Student: What surface does this antibody Fv cover on its target, a glyoxalase/fosfomycin resistance/dioxygenase domain-containing protein from Bacteroidota?

The target sequence is MGFKLNPGNNVYIMLQPDTRKETKQLFDALAKGGVVEQDLQDMFWGDYYGSCKDKFGVQWMFNCTEKK

The starting heavy and light chains are VH: EVQLVESGGGLVQPGGSLRLSCAASGFSSLIIFMNWVRQAPGKGLEWVSYIDSIGGRTYYADSVKGRFTISRDNAKNSLYLQMNSLRAEDTAVYYCARLEYDPPNGGISAHWGQGTLVTVSS VL: DIQLTQSPSSLSASVGDRVTITCQASQDISSFLNWYQQKPGKAPKLLIYDASKLQTGVPSRFSGSGSGTDFTFTISSLQPEDIATYYCQQMSSDGTVTFGGGTKVEIK

Tutor: It covers several strands and neighboring loops, including the hydrophobic run of Met43, Phe44 and Trp45, with Tyr49 and the acidic Asp47 nearby. Numbering runs sequentially along each chain, without an antibody scheme. All the structures and binding outcomes here are computed, and none is measured.

Student: Say whether light F32Y + light S93T hurts or helps binding.

Tutor: Neither, by prediction, so the starting design remains the current lead. In CDR-L1, Tyr32 keeps the old ring's contacts with target Met43 and Phe44 and adds a hydrogen bond to the Asp42 backbone. In CDR-L3, Thr93 rests against target Gly46 but loses the backbone hydrogen bond Ser93 makes with Phe44. Gain and loss may cancel.

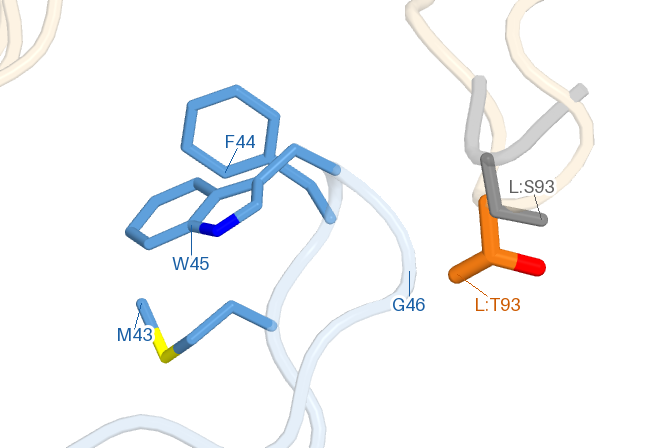
Light S93T is shown near target Phe44 and Gly46, with the old side chain gray, the new one orange and target residues blue. Each close-up shows one of several predicted models, with close polar atoms joined by dashes; the description keeps to bonds found in a majority of the models.

Student: True or false: heavy Y101L + light F32L makes it a weaker binder.

Tutor: True, it is predicted to become far weaker. In the current lead, heavy Tyr101 of CDR-H3 lies against target Met43, Trp45 and Tyr49, while light Phe32 meets Met43 and Phe44. The mutant cannot be placed reliably on the target. Leucine may be a poor substitute for those broad rings, though the blame cannot be divided here.

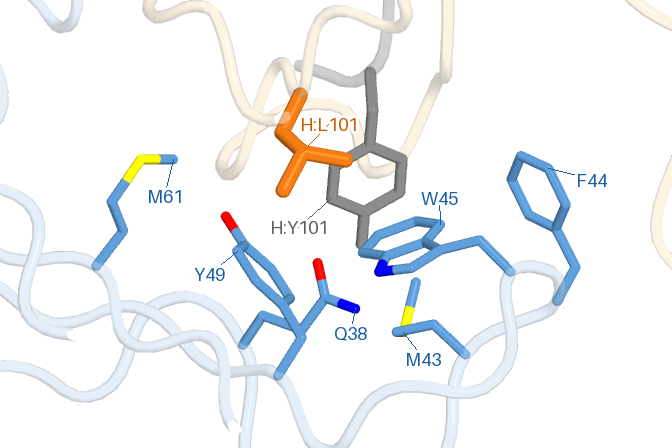
Heavy Y101L is shown with target Met43, Trp45 and Tyr49.

Student: What's the effect of heavy Y101N + heavy G106F?

Tutor: Negative, and the predicted loss is large. Small, polar asparagine replaces the ring at heavy 101, and a bulky ring replaces Gly106, which only grazes target Gln38. No trustworthy binding arrangement emerges. Lost hydrophobic contact or a distorted CDR-H3 could each be responsible.

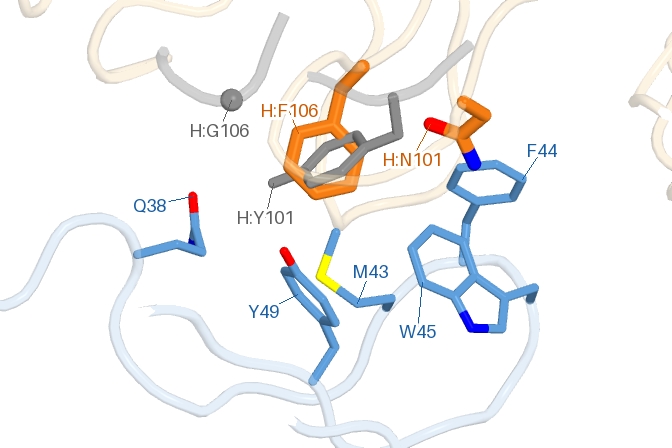
Heavy Y101N + heavy G106F is shown with target Gln38, Met43, Trp45 and Tyr49.

Student: What's the binding verdict on light G95R?

Tutor: Favorable: stronger predicted binding, and this mutant becomes the current lead. Gly95 in CDR-L3 has no lasting hold on the target. Arginine reaches Gly46, hydrogen-bonds to the backbones of Trp45 and Gly46, and forms a salt bridge with Asp47. That apparently outweighs the like charge of nearby target Lys67 and a lost contact between heavy Pro104 and target Asn9.

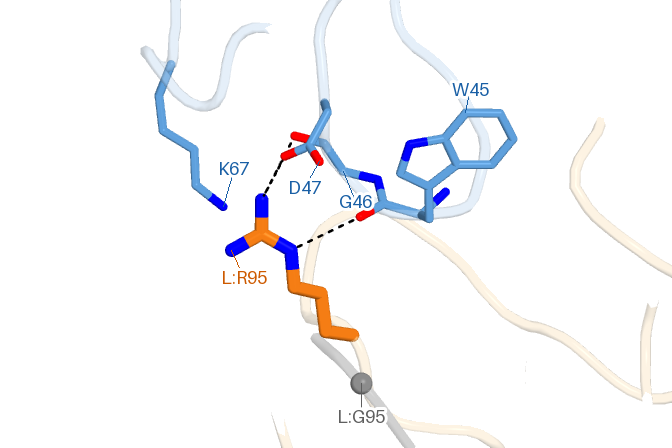
Light G95R is shown with target Trp45, Gly46, Asp47 and Lys67.

Student: Could heavy Y101S + heavy P104Y cost the binder some of its grip?

Tutor: Yes, the modelled grip loosens greatly, and the complex becomes too uncertain to describe. Serine gives up the ring that meets target Met43, Phe44, Trp45 and Tyr49, while tyrosine replaces a proline touching target Tyr12. Losing the ring at heavy 101 is the recurring suspect, although it always comes with another replacement.

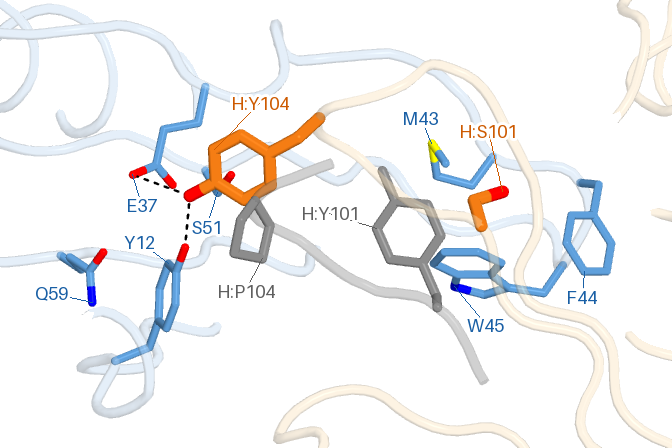
Heavy Y101S + heavy P104Y is shown with target Tyr12, Glu37, Met43 and Trp45.

Student: Would heavy G55L + heavy L99I hurt how the binder sticks?

Tutor: No, it is expected to help, and both replacements join the current lead. Leu55 in CDR-H2 brushes target Gln16 and Thr65, where glycine makes no regular contact. In CDR-H3, Ile99 gives up the contact Leu99 has with target Phe44. These contacts do not explain the gain, and neither replacement can be credited alone.

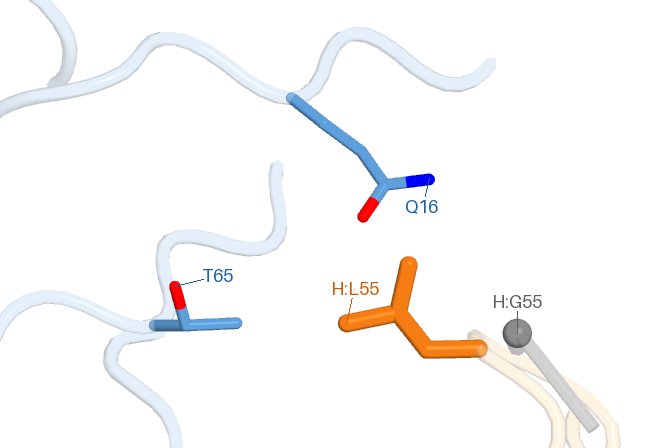
Heavy G55L is shown with target Gln16 and Thr65.

Student: Say whether heavy F33M + heavy R57N hurts or helps.

Tutor: It hurts badly in the prediction. Phe33 in CDR-H1 sits against target Phe44 and Trp45, whereas methionine only skims Trp45. Asn57 in CDR-H2 loses arginine's salt bridge with target Asp47. Heavy Ile31 also leaves target Met61. Heavy Ile99 and Pro104 regain Phe44 and Asn9 respectively, but that seems small compensation for a ring and a charge pair.

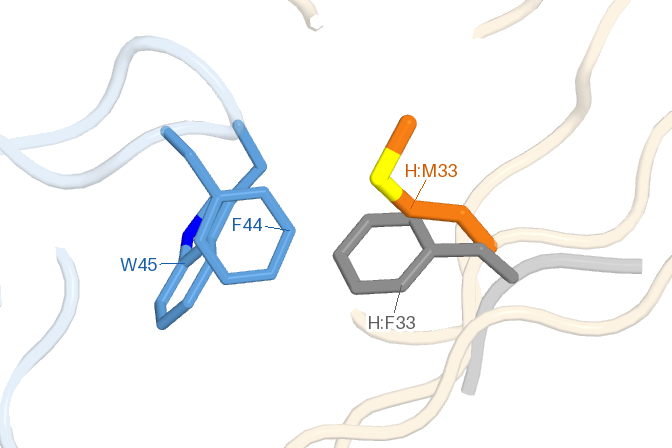
Heavy F33M is shown with target Phe44 and Trp45.

Student: True or false: light S30V weakens binding.

Tutor: False; predicted binding barely shifts, and the current lead stays. Neither serine nor valine at this CDR-L1 position consistently reaches the target, so the added hydrophobic surface presumably has no partner.

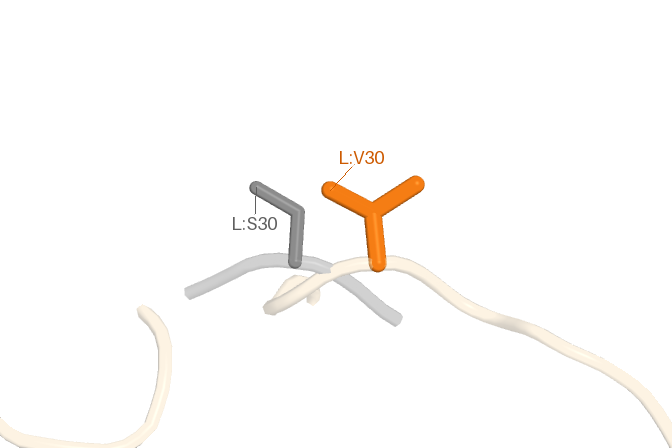
Light S30V is shown, with no target residue close enough to be drawn.

Student: What's the effect of heavy F33I + light R95Y?

Tutor: Negative, with plainly weaker predicted binding. Heavy Ile33 keeps target Trp45 but loses Phe44, which heavy Ile99 now touches. Light Tyr95 lies against target Gly46 and Lys67 and hydrogen-bonds to Asp47 and Lys67, but arginine's salt bridge and backbone hydrogen bonds are gone. Either replacement could account for the decline.

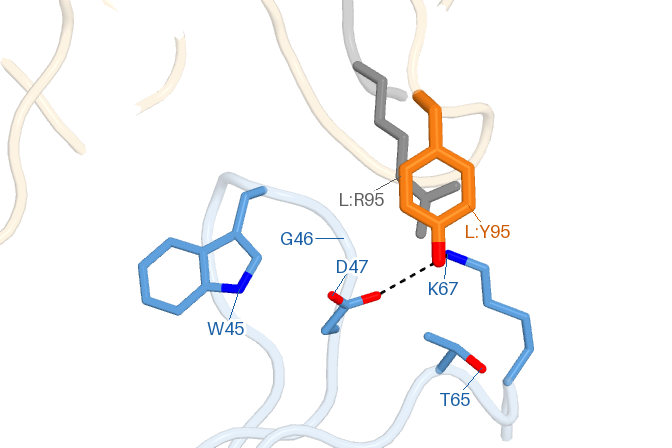
Light R95Y is shown with target Gly46, Asp47 and Lys67.

Student: What's the verdict on light F32L alone?

Tutor: Unfavorable: weaker predicted binding. Leucine still touches target Phe44 but no longer Met43. With this replacement isolated, and tyrosine tolerated in the earlier pair, the inference is that light 32 needs an aromatic ring's breadth to span both residues.

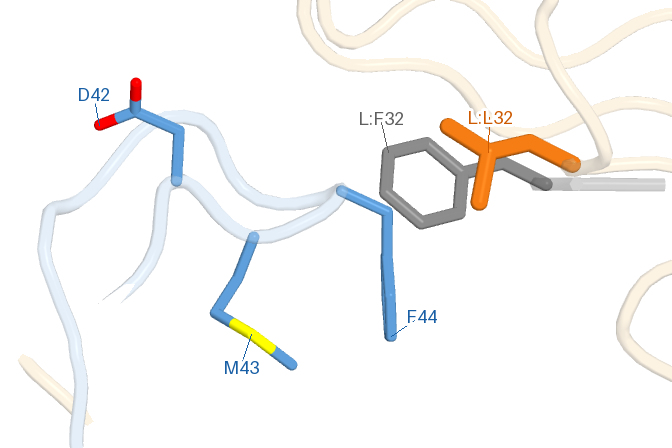
Light F32L is shown with target Asp42, Met43 and Phe44.

Student: Could heavy Y101F + heavy P104Y loosen the grip?

Tutor: No, the modelled grip tightens, and this mutant becomes the current lead. Phe101 keeps target Met43, Trp45 and Tyr49, shedding the hydrogen bond Tyr101 makes to Gln38 in the preceding lead. Where Pro104 simply touches target Tyr12, Tyr104 lies against Glu37 and hydrogen-bonds through its backbone to Tyr12 and Gln38. Heavy Pro103 gains a backbone hydrogen bond to target Ser51.

Removing proline frees a backbone NH and may let the loop settle differently, though the pair shares the credit. P104Y also appears in the mutant with heavy Ser101, which points further toward the missing ring as that mutant's trouble.

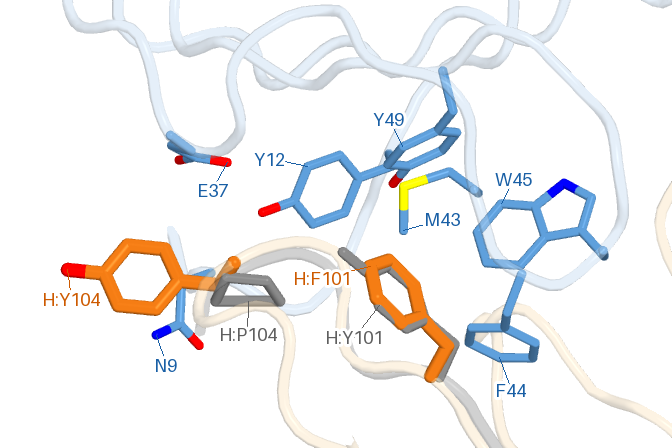
Heavy Y101F + heavy P104Y is shown with target Tyr12, Glu37, Met43, Trp45 and Tyr49.

Student: Would heavy F33N hurt how it sticks?

Tutor: Yes, it's predicted to hurt severely. This single replacement removes the ring against target Phe44 and Trp45 and leaves no dependable model of the complex. Since the methionine and isoleucine mutants also lose ground, albeit with other replacements present, this spot probably needs an aromatic side chain.

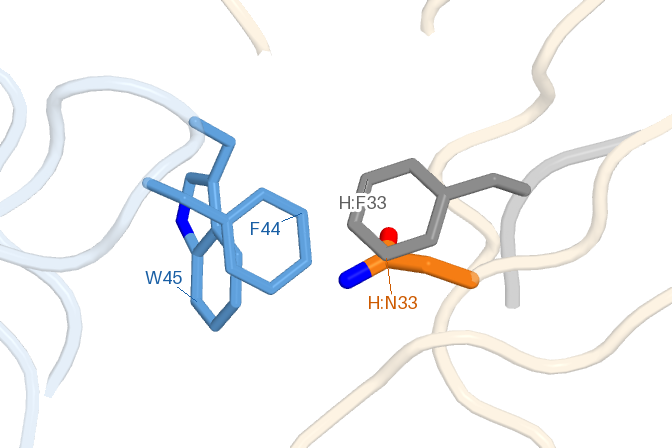
Heavy F33N is shown with target Phe44 and Trp45.

Student: Say whether heavy Y104F hurts or helps.

Tutor: Neither, according to the prediction, so Tyr104 stays. Phenylalanine retains the backbone hydrogen bonds to target Tyr12 and Gln38 and the contact with Glu37. The hydroxyl therefore seems dispensable.

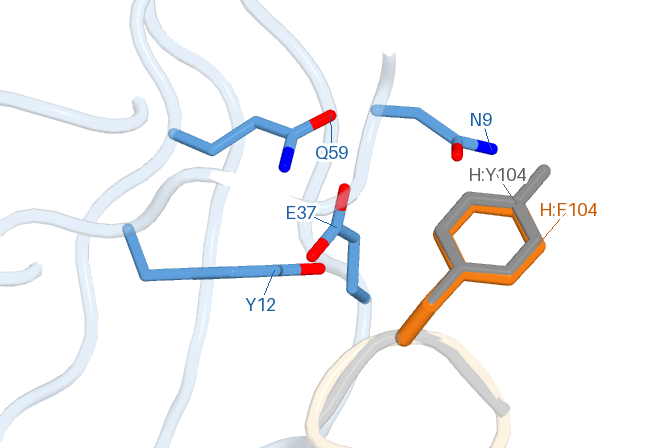
Heavy Y104F is shown with target Tyr12 and Glu37.

Student: True or false: heavy S29A + light S93L makes a weaker binder.

Tutor: False; computed binding hardly moves, and neither is kept. Heavy Ala29 in CDR-H1 loses serine's hydrogen bond to the target Asn10 backbone. Light Leu93 settles against target Gly46, which serine now only grazes along with Phe44, and light Ser92 gains a backbone hydrogen bond with Phe44. These changes may be minor or may offset each other.

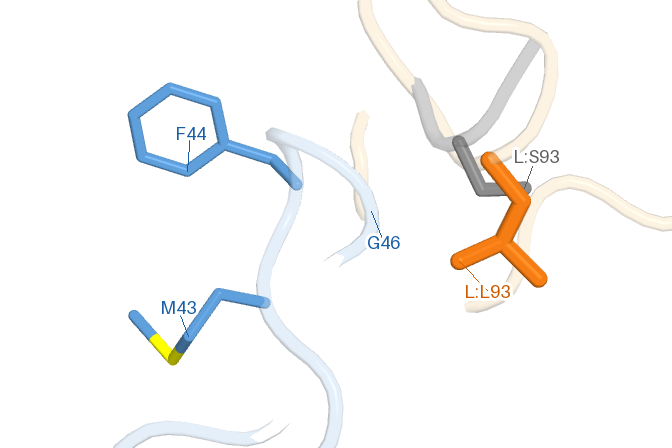
Light S93L is shown with target Phe44 and Gly46.

Student: What's the effect of heavy I108V + light S92R?

Tutor: Neutral, as predicted, leaving the current lead in place. The shorter Val108 in CDR-H3 keeps only a faint version of isoleucine's contact with target Phe44. Light Arg92, like serine, just brushes Phe44 and finds no charged partner. This edge of the interface appears forgiving.

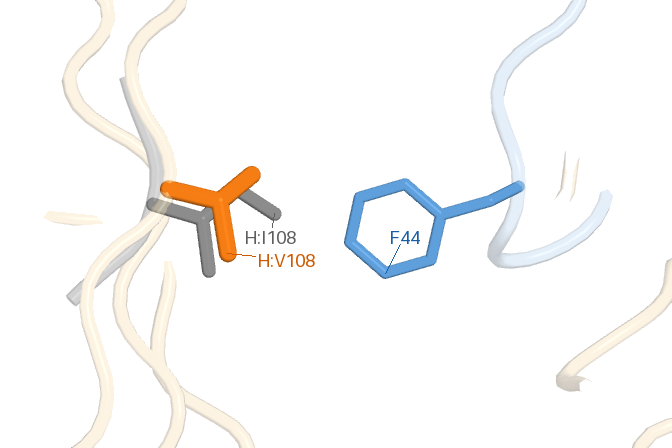
Heavy I108V is shown with target Phe44.

Student: What's the binding verdict on heavy F101Y + light R95G?

Tutor: Indifferent: no real predicted change, so the current lead stands. Both replacements restore starting residues. Heavy Tyr101 meets the same target Met43, Trp45 and Tyr49 as phenylalanine. Light Gly95 loses all of arginine's contacts, including the Asp47 salt bridge, while light Met91 gains target Trp45. The contacts do not readily explain so little cost. Arg95 helps earlier, but may matter less alongside the later replacements.

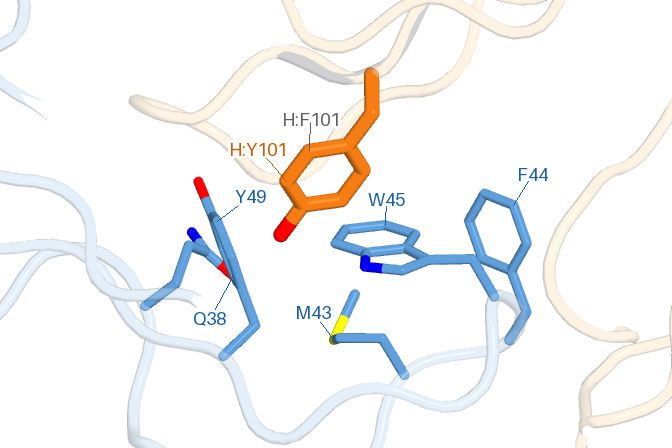
Heavy F101Y is shown with target Met43, Trp45 and Tyr49.

Student: Which design is best overall?

Tutor: The one carrying heavy G55L + L99I + Y101F + P104Y and light G95R. It is predicted to bind far better than the start, with a confidently modelled interface.

Its sequences are VH: EVQLVESGGGLVQPGGSLRLSCAASGFSSLIIFMNWVRQAPGKGLEWVSYIDSILGRTYYADSVKGRFTISRDNAKNSLYLQMNSLRAEDTAVYYCARIEFDPYNGGISAHWGQGTLVTVSS VL: DIQLTQSPSSLSASVGDRVTITCQASQDISSFLNWYQQKPGKAPKLLIYDASKLQTGVPSRFSGSGSGTDFTFTISSLQPEDIATYYCQQMSSDRTVTFGGGTKVEIK

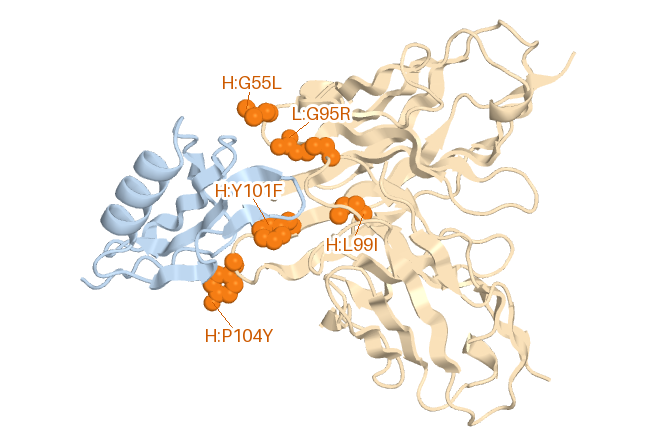
The whole final complex is shown, with the target pale blue, the binder pale orange and side chains that differ from the start as orange spheres.

Student: What does this target want from a binder?

Tutor: The predictions favor aromatic rings around target Met43, Phe44, Trp45 and Tyr49: phenylalanine at heavy 33, and phenylalanine or tyrosine at heavy 101 and light 32. Heavy Ile31, Ile54 and Ile108 and light Met91 supply surrounding hydrophobic contact.

At heavy 104, either ring suits a loop whose backbone bonds to target Tyr12 and Gln38. Arginines at heavy 57 and light 95 complement target Asp47, although the former's contribution is never isolated and the latter's seems to depend on context. Heavy Leu55 and Ile99 are favored as a pair, for unclear reasons.

Little predicted benefit comes from the replacements tried at heavy 29 and 108 or light 30, 92 and 93. Above all, the predictions argue against trading the central rings for aliphatic or small polar side chains.